A phenylalanine, flanked along its helix by methionines and tryptophans, marks the binding site on this target, a PadR family transcriptional regulator from Maribellus sediminis.

Target sequence: MSEVSKELMGASSIPLILSILKTGDTYGFEIMDKIKVLSQEKIIWKDGSLYPVLRKLEKAGLIKSYWKNEDNGGRLRRRRYYKIVDKGNKMLEKQKEEWAMMQSIFNELWNLQTFSTFRKLLMIG

The starting binder has 66 residues and two helices: NLRKLTPREKRVMRKFVVYFRDLRLESLALARETGNRDQAEFYLEIAEAARRHRATLKRLLRENEQ

Modelled complex:
């Protein structure tokens, strides 16, 4: 898991949320908890940050929501679950392809540029 | 630069130039807003990396246009 992946998780929430939902339908608190765990507690989302993003994703047709009754210690509670849909899966795959392309370009050109850049850095310090 | 980039690669690179600009701006804002020193340092590291990646992409695009 590279430095690039960590940096991209910091501000780009859409692929992260879609990736979480691709592993299974879930609800807002679990999404926030998974992001906190995956970032080693460096990214802590709050309700005010997450739900506007979820609303945008649903309006764009990338996810949908539904209500599910859950048994919580003998008492039923309704929770709003989110599910990635076909358009969301297609968008996630396109983003993965574009990120893979960028990583490949950096690796290929970086090796060529690193040789030239390495000499310049040695002169500058 | 020895390698020619395809038109599709250039289009994707231009998208990431914008993405890294926005990432830097958002990360700087988050660093200023957090009360947690470790989180602030994390966001500042992201902002600096975004700046470097954007600069690299812009340079490669300029060199590939010749």
């Amino acid at each position: 898991m590279s430095e690039v992946s960590k940096e991209l998780m910091g501000a780009s929430s859409i692929p992260l949320i879609l990736s979480i939902l691709k592993t299974g339908d879930t609800y807002g608190f679990e999404i926030m908890d998974k992001i906190k765990v995956l970032s080693q507690e460096k990214i802590i989302w709050k309700d005010g940050s997450l739900y506007p993003v979820l609303r945008k994703l649903e309006k764009a047709g990338l996810i949908k929501s539904y209500w599910k009754n859950e048994d919580n210690g003998g008492r039923l509670r309704r929770r709003r679950y989110y599910k990635i849909v076909d358009k969301g899966n297609k968008m996630l795959e396109k983003q993965k392809e574009e990120w893979a392309m960028m990583q490949s370009i950096f690796n290929e050109l970086w090796n060529l540029q690193t040789f030239s850049t390495f000499r310049k850095l040695l002169m500058i310090g | 630069n020895l390698r020619k980039l395809t038109p599709r690669e250039k289009r994707v690179m231009r998208k990431f130039v914008v993405y890294f600009r926005d990432l830097r701006l958002e990360s700087l804002a988050l660093a200023r807003e957090t009360g947690n020193r470790d989180q602030a340092e994390f966001y500042l590291e992201i902002a600096e990396a975004a700046r470097r990646h954007r600069a690299t992409l812009k340079r490669l695009l300029r060199e590939n246009e010749q």

All structures and outcomes here are computed, and none has been tested experimentally. Each mutant is made from, and compared with, the baseline: the best design so far.

## Mutant 1

Problem: What does H53K do in the binder's second helix?

Solution: Predicted affinity rises, and the change is kept. Histidine hydrogen-bonds to target Glu7 and touches Phe106, whereas lysine lies against both. A flexible chain may fit here better than a ring.

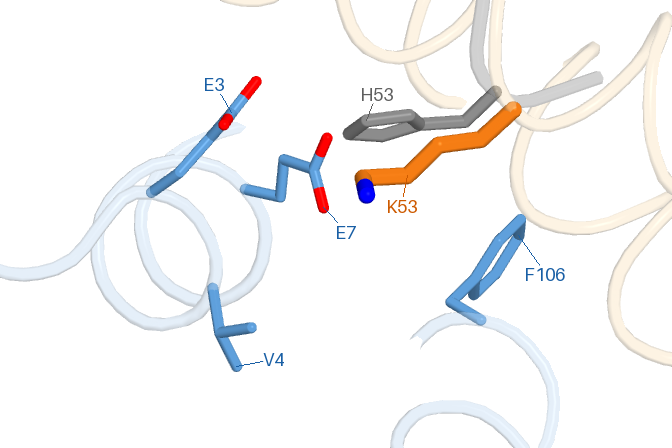
H53K, with the old side chain gray, the new one orange, and target residues including Glu7 and Phe106 blue. Each close-up shows one of several predicted models, with close polar atoms joined by dashes; a bond that most other predictions lack is treated as absent in the text.

## Mutant 2

Problem: How does F20L+F42S+L57R, spanning both helices, fare?

Solution: Computed binding goes down sharply. In the baseline, binder Phe20 meets target Trp99, Phe42 meets target Lys6, Lys42 and Ile43, and Leu57 meets target Phe106. The mutant cannot be placed reliably, and no single change can be blamed.

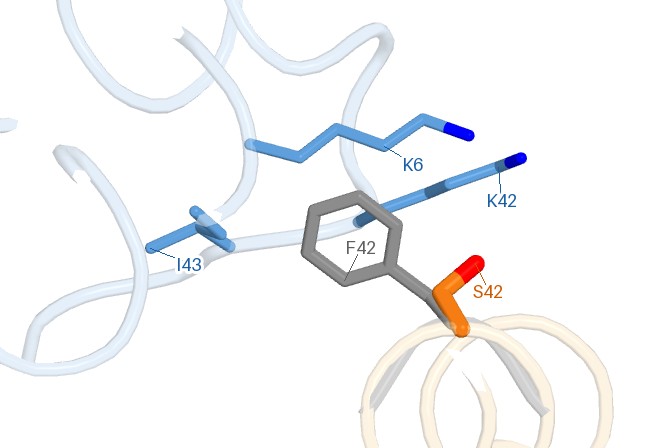
F42S, laid onto the earlier pose, near target Lys6, Lys42 and Ile43.

## Mutant 3

Problem: What about L2N+M13E+L57I, in the opening loop and both helices?

Solution: Predicted affinity falls steeply, with no trustworthy bound arrangement. Polar groups replace binder Leu2, which touches target Glu108 and Leu109, and binder Met13, which covers target Met102 and Ile105. They probably suit this largely oily surface poorly, though L57I may contribute.

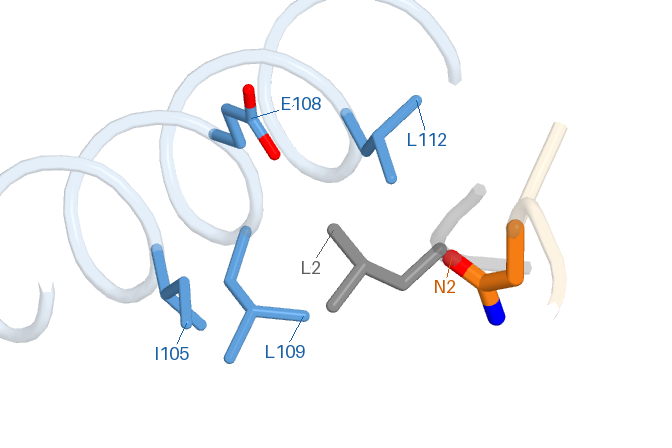
L2N, laid onto the earlier pose, near target Glu108 and Leu109.

## Mutant 4

Problem: Does K53L, removing a charge, make a difference?

Solution: Computed binding holds about level, so the baseline keeps lysine. Leucine retains target Phe106 but loses Glu7 as the binder shifts, suggesting that the charge is dispensable at this stage.

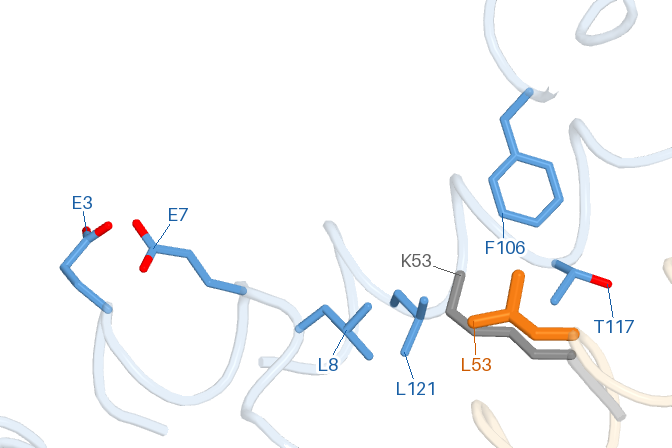
K53L beside target Glu7, Leu8 and Phe106.

## Mutant 5

Problem: What follows from L2F+Y19L+S27N, in the loop and first helix?

Solution: This mutant is predicted to bind more tightly and becomes the baseline. Binder Phe2 adds target Ile105 and Leu112 to leucine's contacts. Binder Leu19 keeps target Trp99 but loses tyrosine's hydrogen bond to the Glu7 backbone, while binder Asn27 grazes target Ala11. Broader nonpolar coverage could explain the gain, but no change is tested alone.

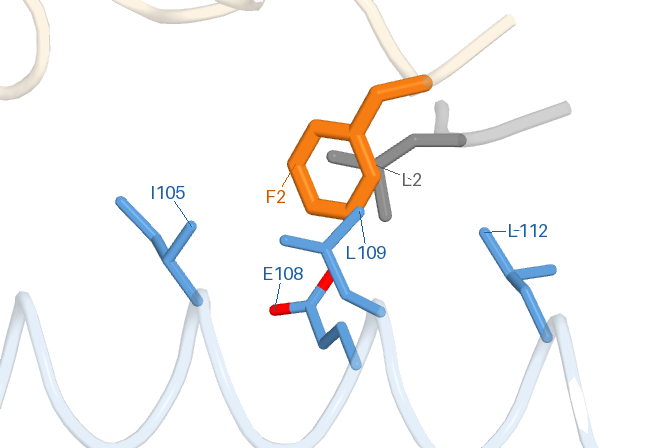
L2F among target Ile105, Glu108, Leu109 and Leu112.

## Mutant 6

Problem: How does the first helix take M13V?

Solution: Predicted affinity falls a long way. Methionine spans target Met102 and Ile105, while valine reaches only Met102. Both are hydrophobic, so length seems to matter, and valine is also less at home in helices.

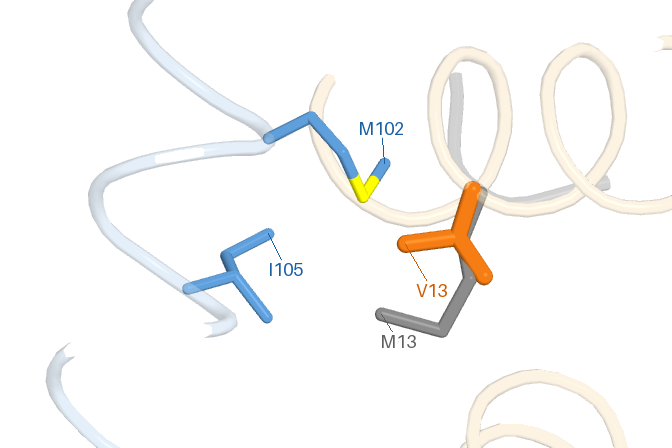
M13V beside target Met102 and Ile105.

## Mutant 7

Problem: What happens when A49G takes a methyl group off the second helix?

Solution: Computed binding goes up, and the baseline adopts glycine. Alanine rests on target Leu8, whereas glycine only brushes Glu7. The binder resettles, bringing its Leu5, Glu9 and Phe16 against target Ile105, Met102 and Phe106, respectively. The extra room plausibly permits a better overall fit.

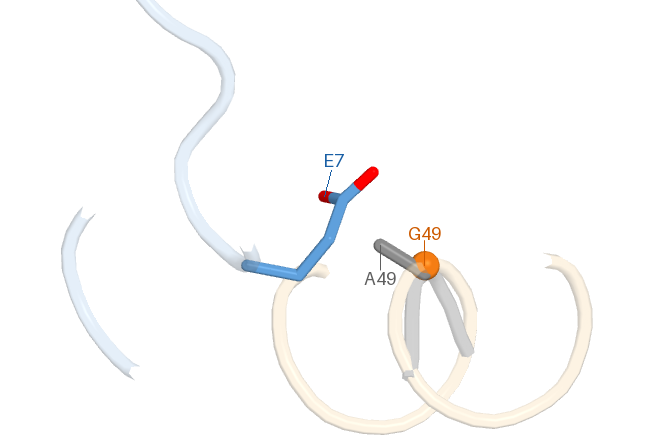
A49G near target Glu7, with the old binder laid onto the new pose.

## Mutant 8

Problem: And G49E, at the same position?

Solution: The mutant is predicted to bind far more weakly. Glutamate puts a negative charge beside target Glu7, and the binder shifts, giving up the new contacts of its Leu5, Glu9 and Phe16. Repulsion and bulk probably both contribute.

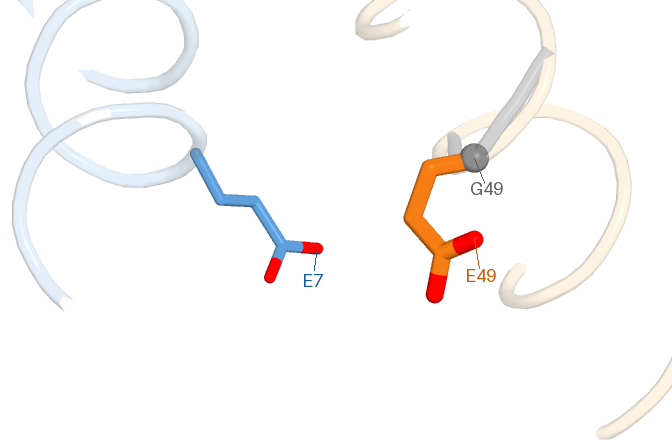
G49E near target Glu7, with the old binder laid onto the new pose.

## Mutant 9

Problem: What is the effect of L57N in the second helix?

Solution: Predicted affinity falls. Leucine nestles against target Phe106 and Trp110, while asparagine merely skims Met102 and Phe106 in a shifted pose. Though similar in size, an amide seems a poorer partner for these rings.

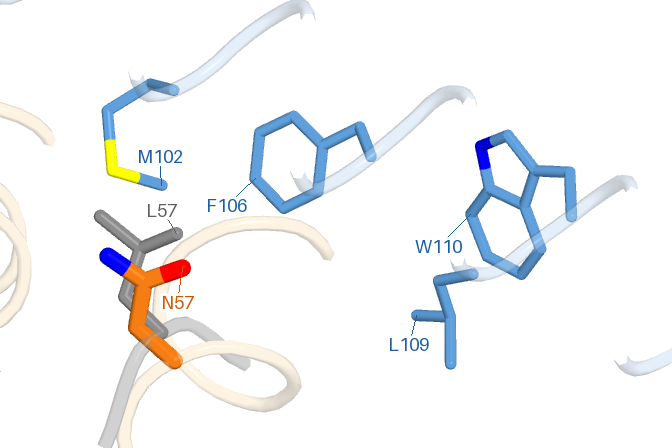
L57N with target Met102, Phe106 and Trp110.

## Mutant 10

Problem: How does an aromatic ring, L57Y, compare?

Solution: Computed binding goes down greatly. Tyrosine loses leucine's hold on target Phe106 and Trp110 and finds no lasting substitute. Shape evidently matters here as well as oiliness.

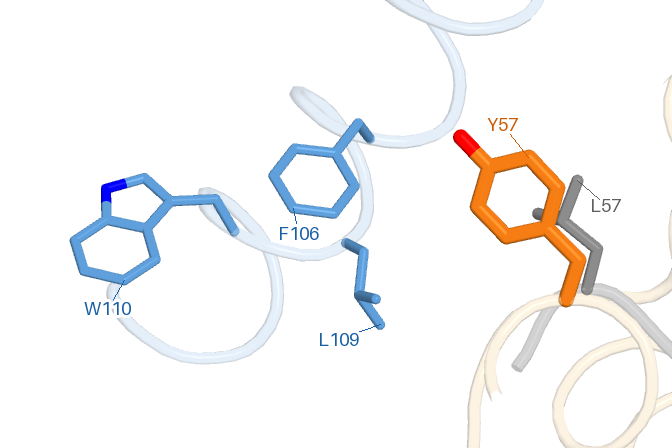
L57Y with target Phe106, Leu109 and Trp110.

## Mutant 11

Problem: What comes of F2W+F20M+L30V, in the loop and first helix?

Solution: Predicted affinity falls sharply. Binder Trp2 trades target Leu109 for Leu112. With the pose altered, position 20 loses target Ala11 and Trp110, and position 30 loses target Pro52. Staying hydrophobic is apparently not enough, though each change's share is unknown.

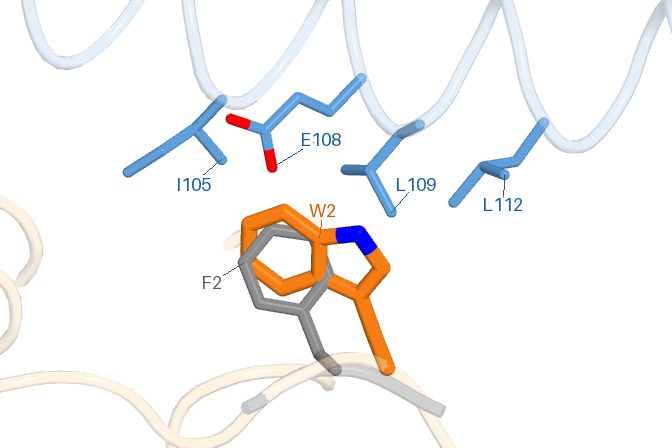
F2W near target Ile105, Leu109 and Leu112, with the old binder laid onto the new pose.

## Mutant 12

Problem: Where does G49H leave the design?

Solution: It is predicted to bind more weakly. Glycine's light touch on target Glu7 gives way to no stable contact, and the binder moves. Like alanine and glutamate, histidine may obstruct the seating that glycine allows.

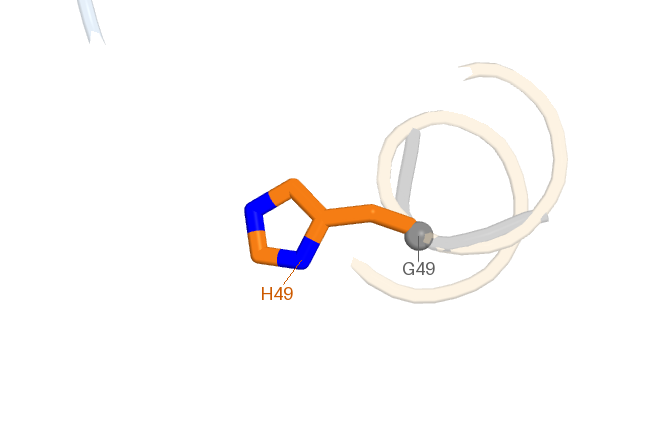
G49H, with the old binder laid onto the new pose and no target residue near enough to draw.

## Mutant 13

Problem: What does L57K, adding a positive charge, do?

Solution: Computed binding goes far down, and no dependable complex emerges. The likely cost is putting a charge where leucine lies against target Phe106 and Trp110.

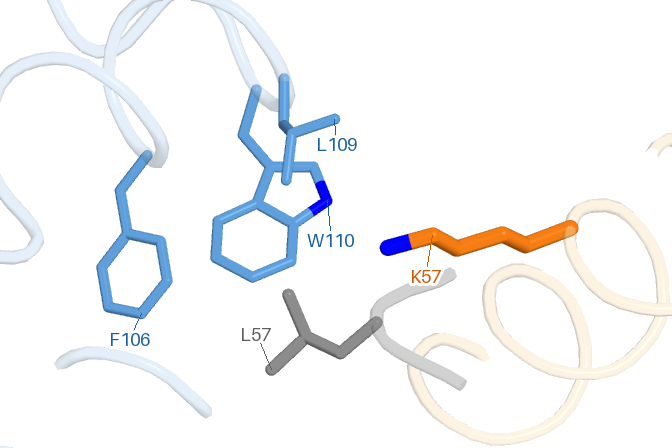
L57K, laid onto the earlier pose, near target Phe106 and Trp110.

## Mutant 14

Problem: How about F20R, on the first helix?

Solution: Predicted affinity falls heavily. Phenylalanine bridges target Ala11 and Trp110, but with arginine the binder's placement is uncertain. This nonpolar patch presumably cannot repay the cost of stripping water from a charge.

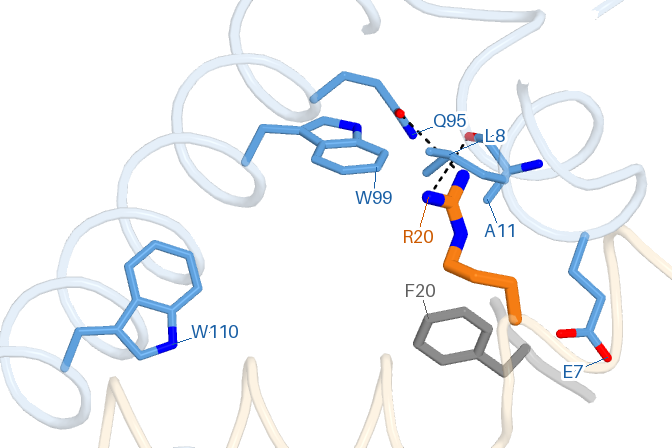
F20R with target Ala11, Trp99 and Trp110.

## Mutant 15

Problem: Which way does I46E, on the second helix, move things?

Solution: Much weaker binding is predicted. Isoleucine leans on target Lys6 and Glu7, while glutamate holds neither and the binder shifts. Charged residues also offer carbon chains to pack against, which may be what isoleucine uses; Glu7 could also repel glutamate.

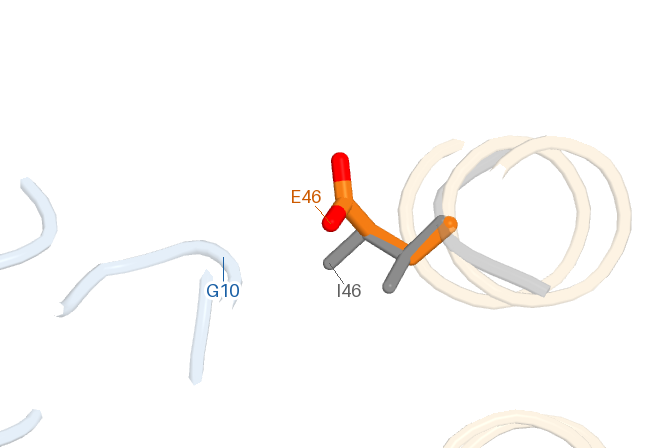
I46E near target Gly10, with the old binder laid onto the new pose.

## Mutant 16

Problem: What results from L30I+G49E+K53G, across both helices?

Solution: Computed binding goes down steeply. Binder Glu49 hydrogen-bonds to target Ser5, but position 30 loses target Pro52. In this baseline, binder Lys53 forms a salt bridge with target Glu7 and touches Leu8 and Trp110; glycine only grazes Phe106. G49E alone is already very costly, so the other changes' effects are unclear.

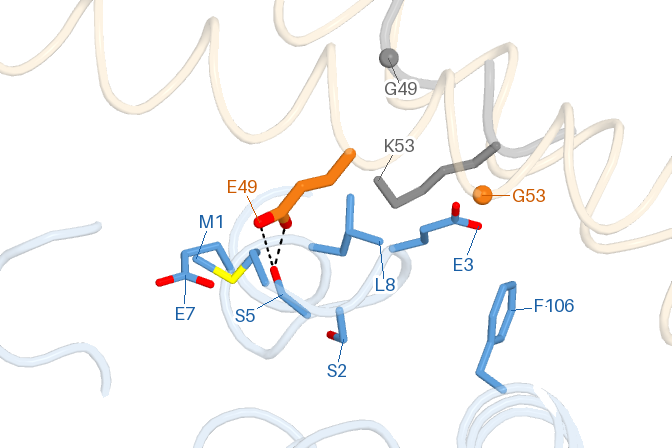
K53G and G49E with target Ser5, Glu7, Leu8 and Phe106.

## Mutant 17

Problem: How does L23H+K53V+L60Y, also across both helices, turn out?

Solution: The mutant is predicted to bind much more weakly. Binder His23 keeps target Gly10 and Ala11 but loses Glu7, and binder Val53 exchanges lysine's partners for target Val4. Although binder Tyr60 adds target Trp110 to Leu109, the binder shifts and its Phe2 loses its packing. Disruption across the interface seems to outweigh the local gain.

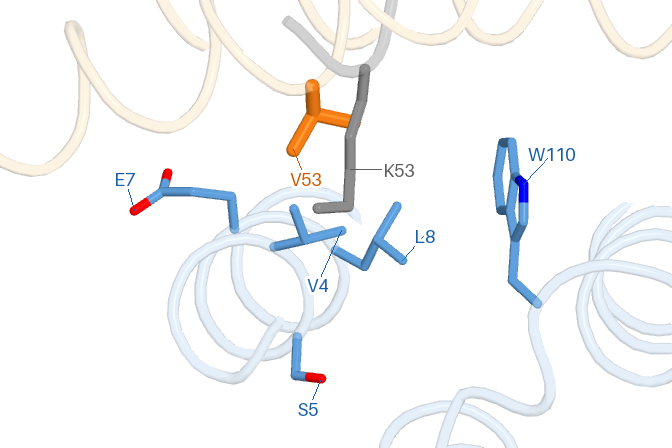
K53V with target Val4, Glu7, Leu8 and Trp110.

## Mutant 18

Problem: What about F20L+E26D+L30V, all on the first helix?

Solution: Predicted affinity falls greatly. Position 20 leaves target Ala11 and Trp110, scarcely reaching Glu7. Position 26 loses its salt bridge to target Lys56, and position 30 slides from target Pro52 to Ala11. Each side chain is smaller, so lost reach is a plausible joint cause.

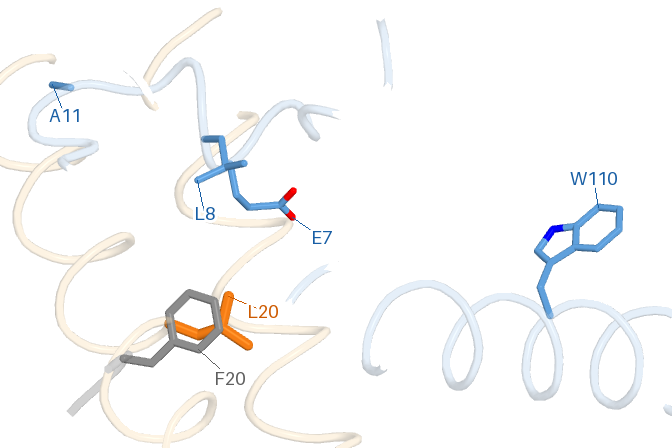
F20L with target Glu7, Ala11 and Trp110.

## Mutant 19

Problem: What does R8Y do, early in the first helix?

Solution: Computed binding goes down. Both side chains rest on target Met101, and binder Glu9 loses touch with target Met102. These contacts do little to explain the result.

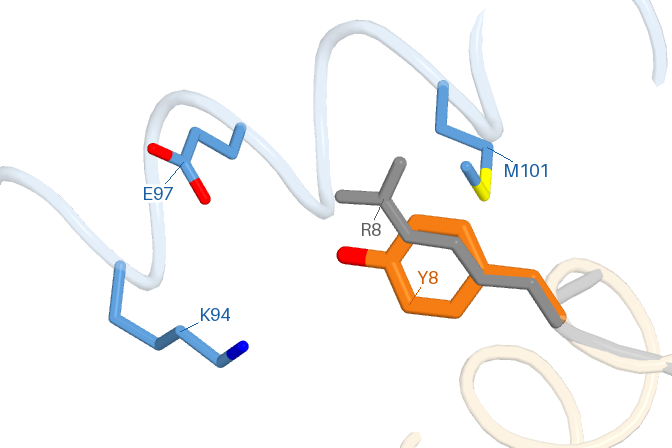
R8Y with target Lys94, Glu97 and Met101.

## What this target wants

The best design is mutant 7, carrying L2F+Y19L+S27N+A49G+H53K. It is predicted to bind far more tightly than the start, with a confidently modelled interface.

Final sequence: NFRKLTPREKRVMRKFVVLFRDLRLENLALARETGNRDQAEFYLEIAEGARRKRATLKRLLRENEQ

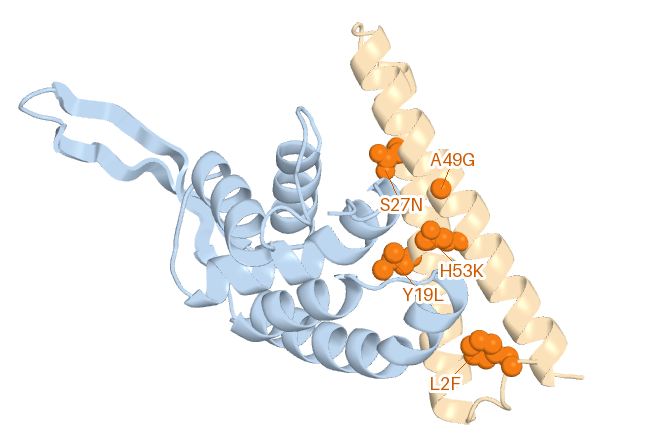
The final complex, with the target pale blue, the binder pale orange and side chains that differ from the start as orange spheres.

The predictions favor well-fitted hydrophobic side chains along the target helix from Met102 to Trp110: a long methionine at binder position 13, phenylalanine at 20 and leucine at 57. Binder Phe2, Val12 and Phe16 extend this surface, though none is tested alone. Near target Lys6 and Glu7, the predictions favor isoleucine at binder position 46 and glycine at 49. At 53, lysine beats histidine, with leucine about equal where tested, and at 8, arginine beats tyrosine.

Modelled salt bridges join binder Lys15, Glu26 and Glu45 to target Glu98, Lys56 and Lys6, respectively, but their individual worth is unknown. The predictions argue against charge at binder positions 20 and 57, an amide or bulky ring at 57, a short side chain at 13, acid at 46, and added bulk at 49.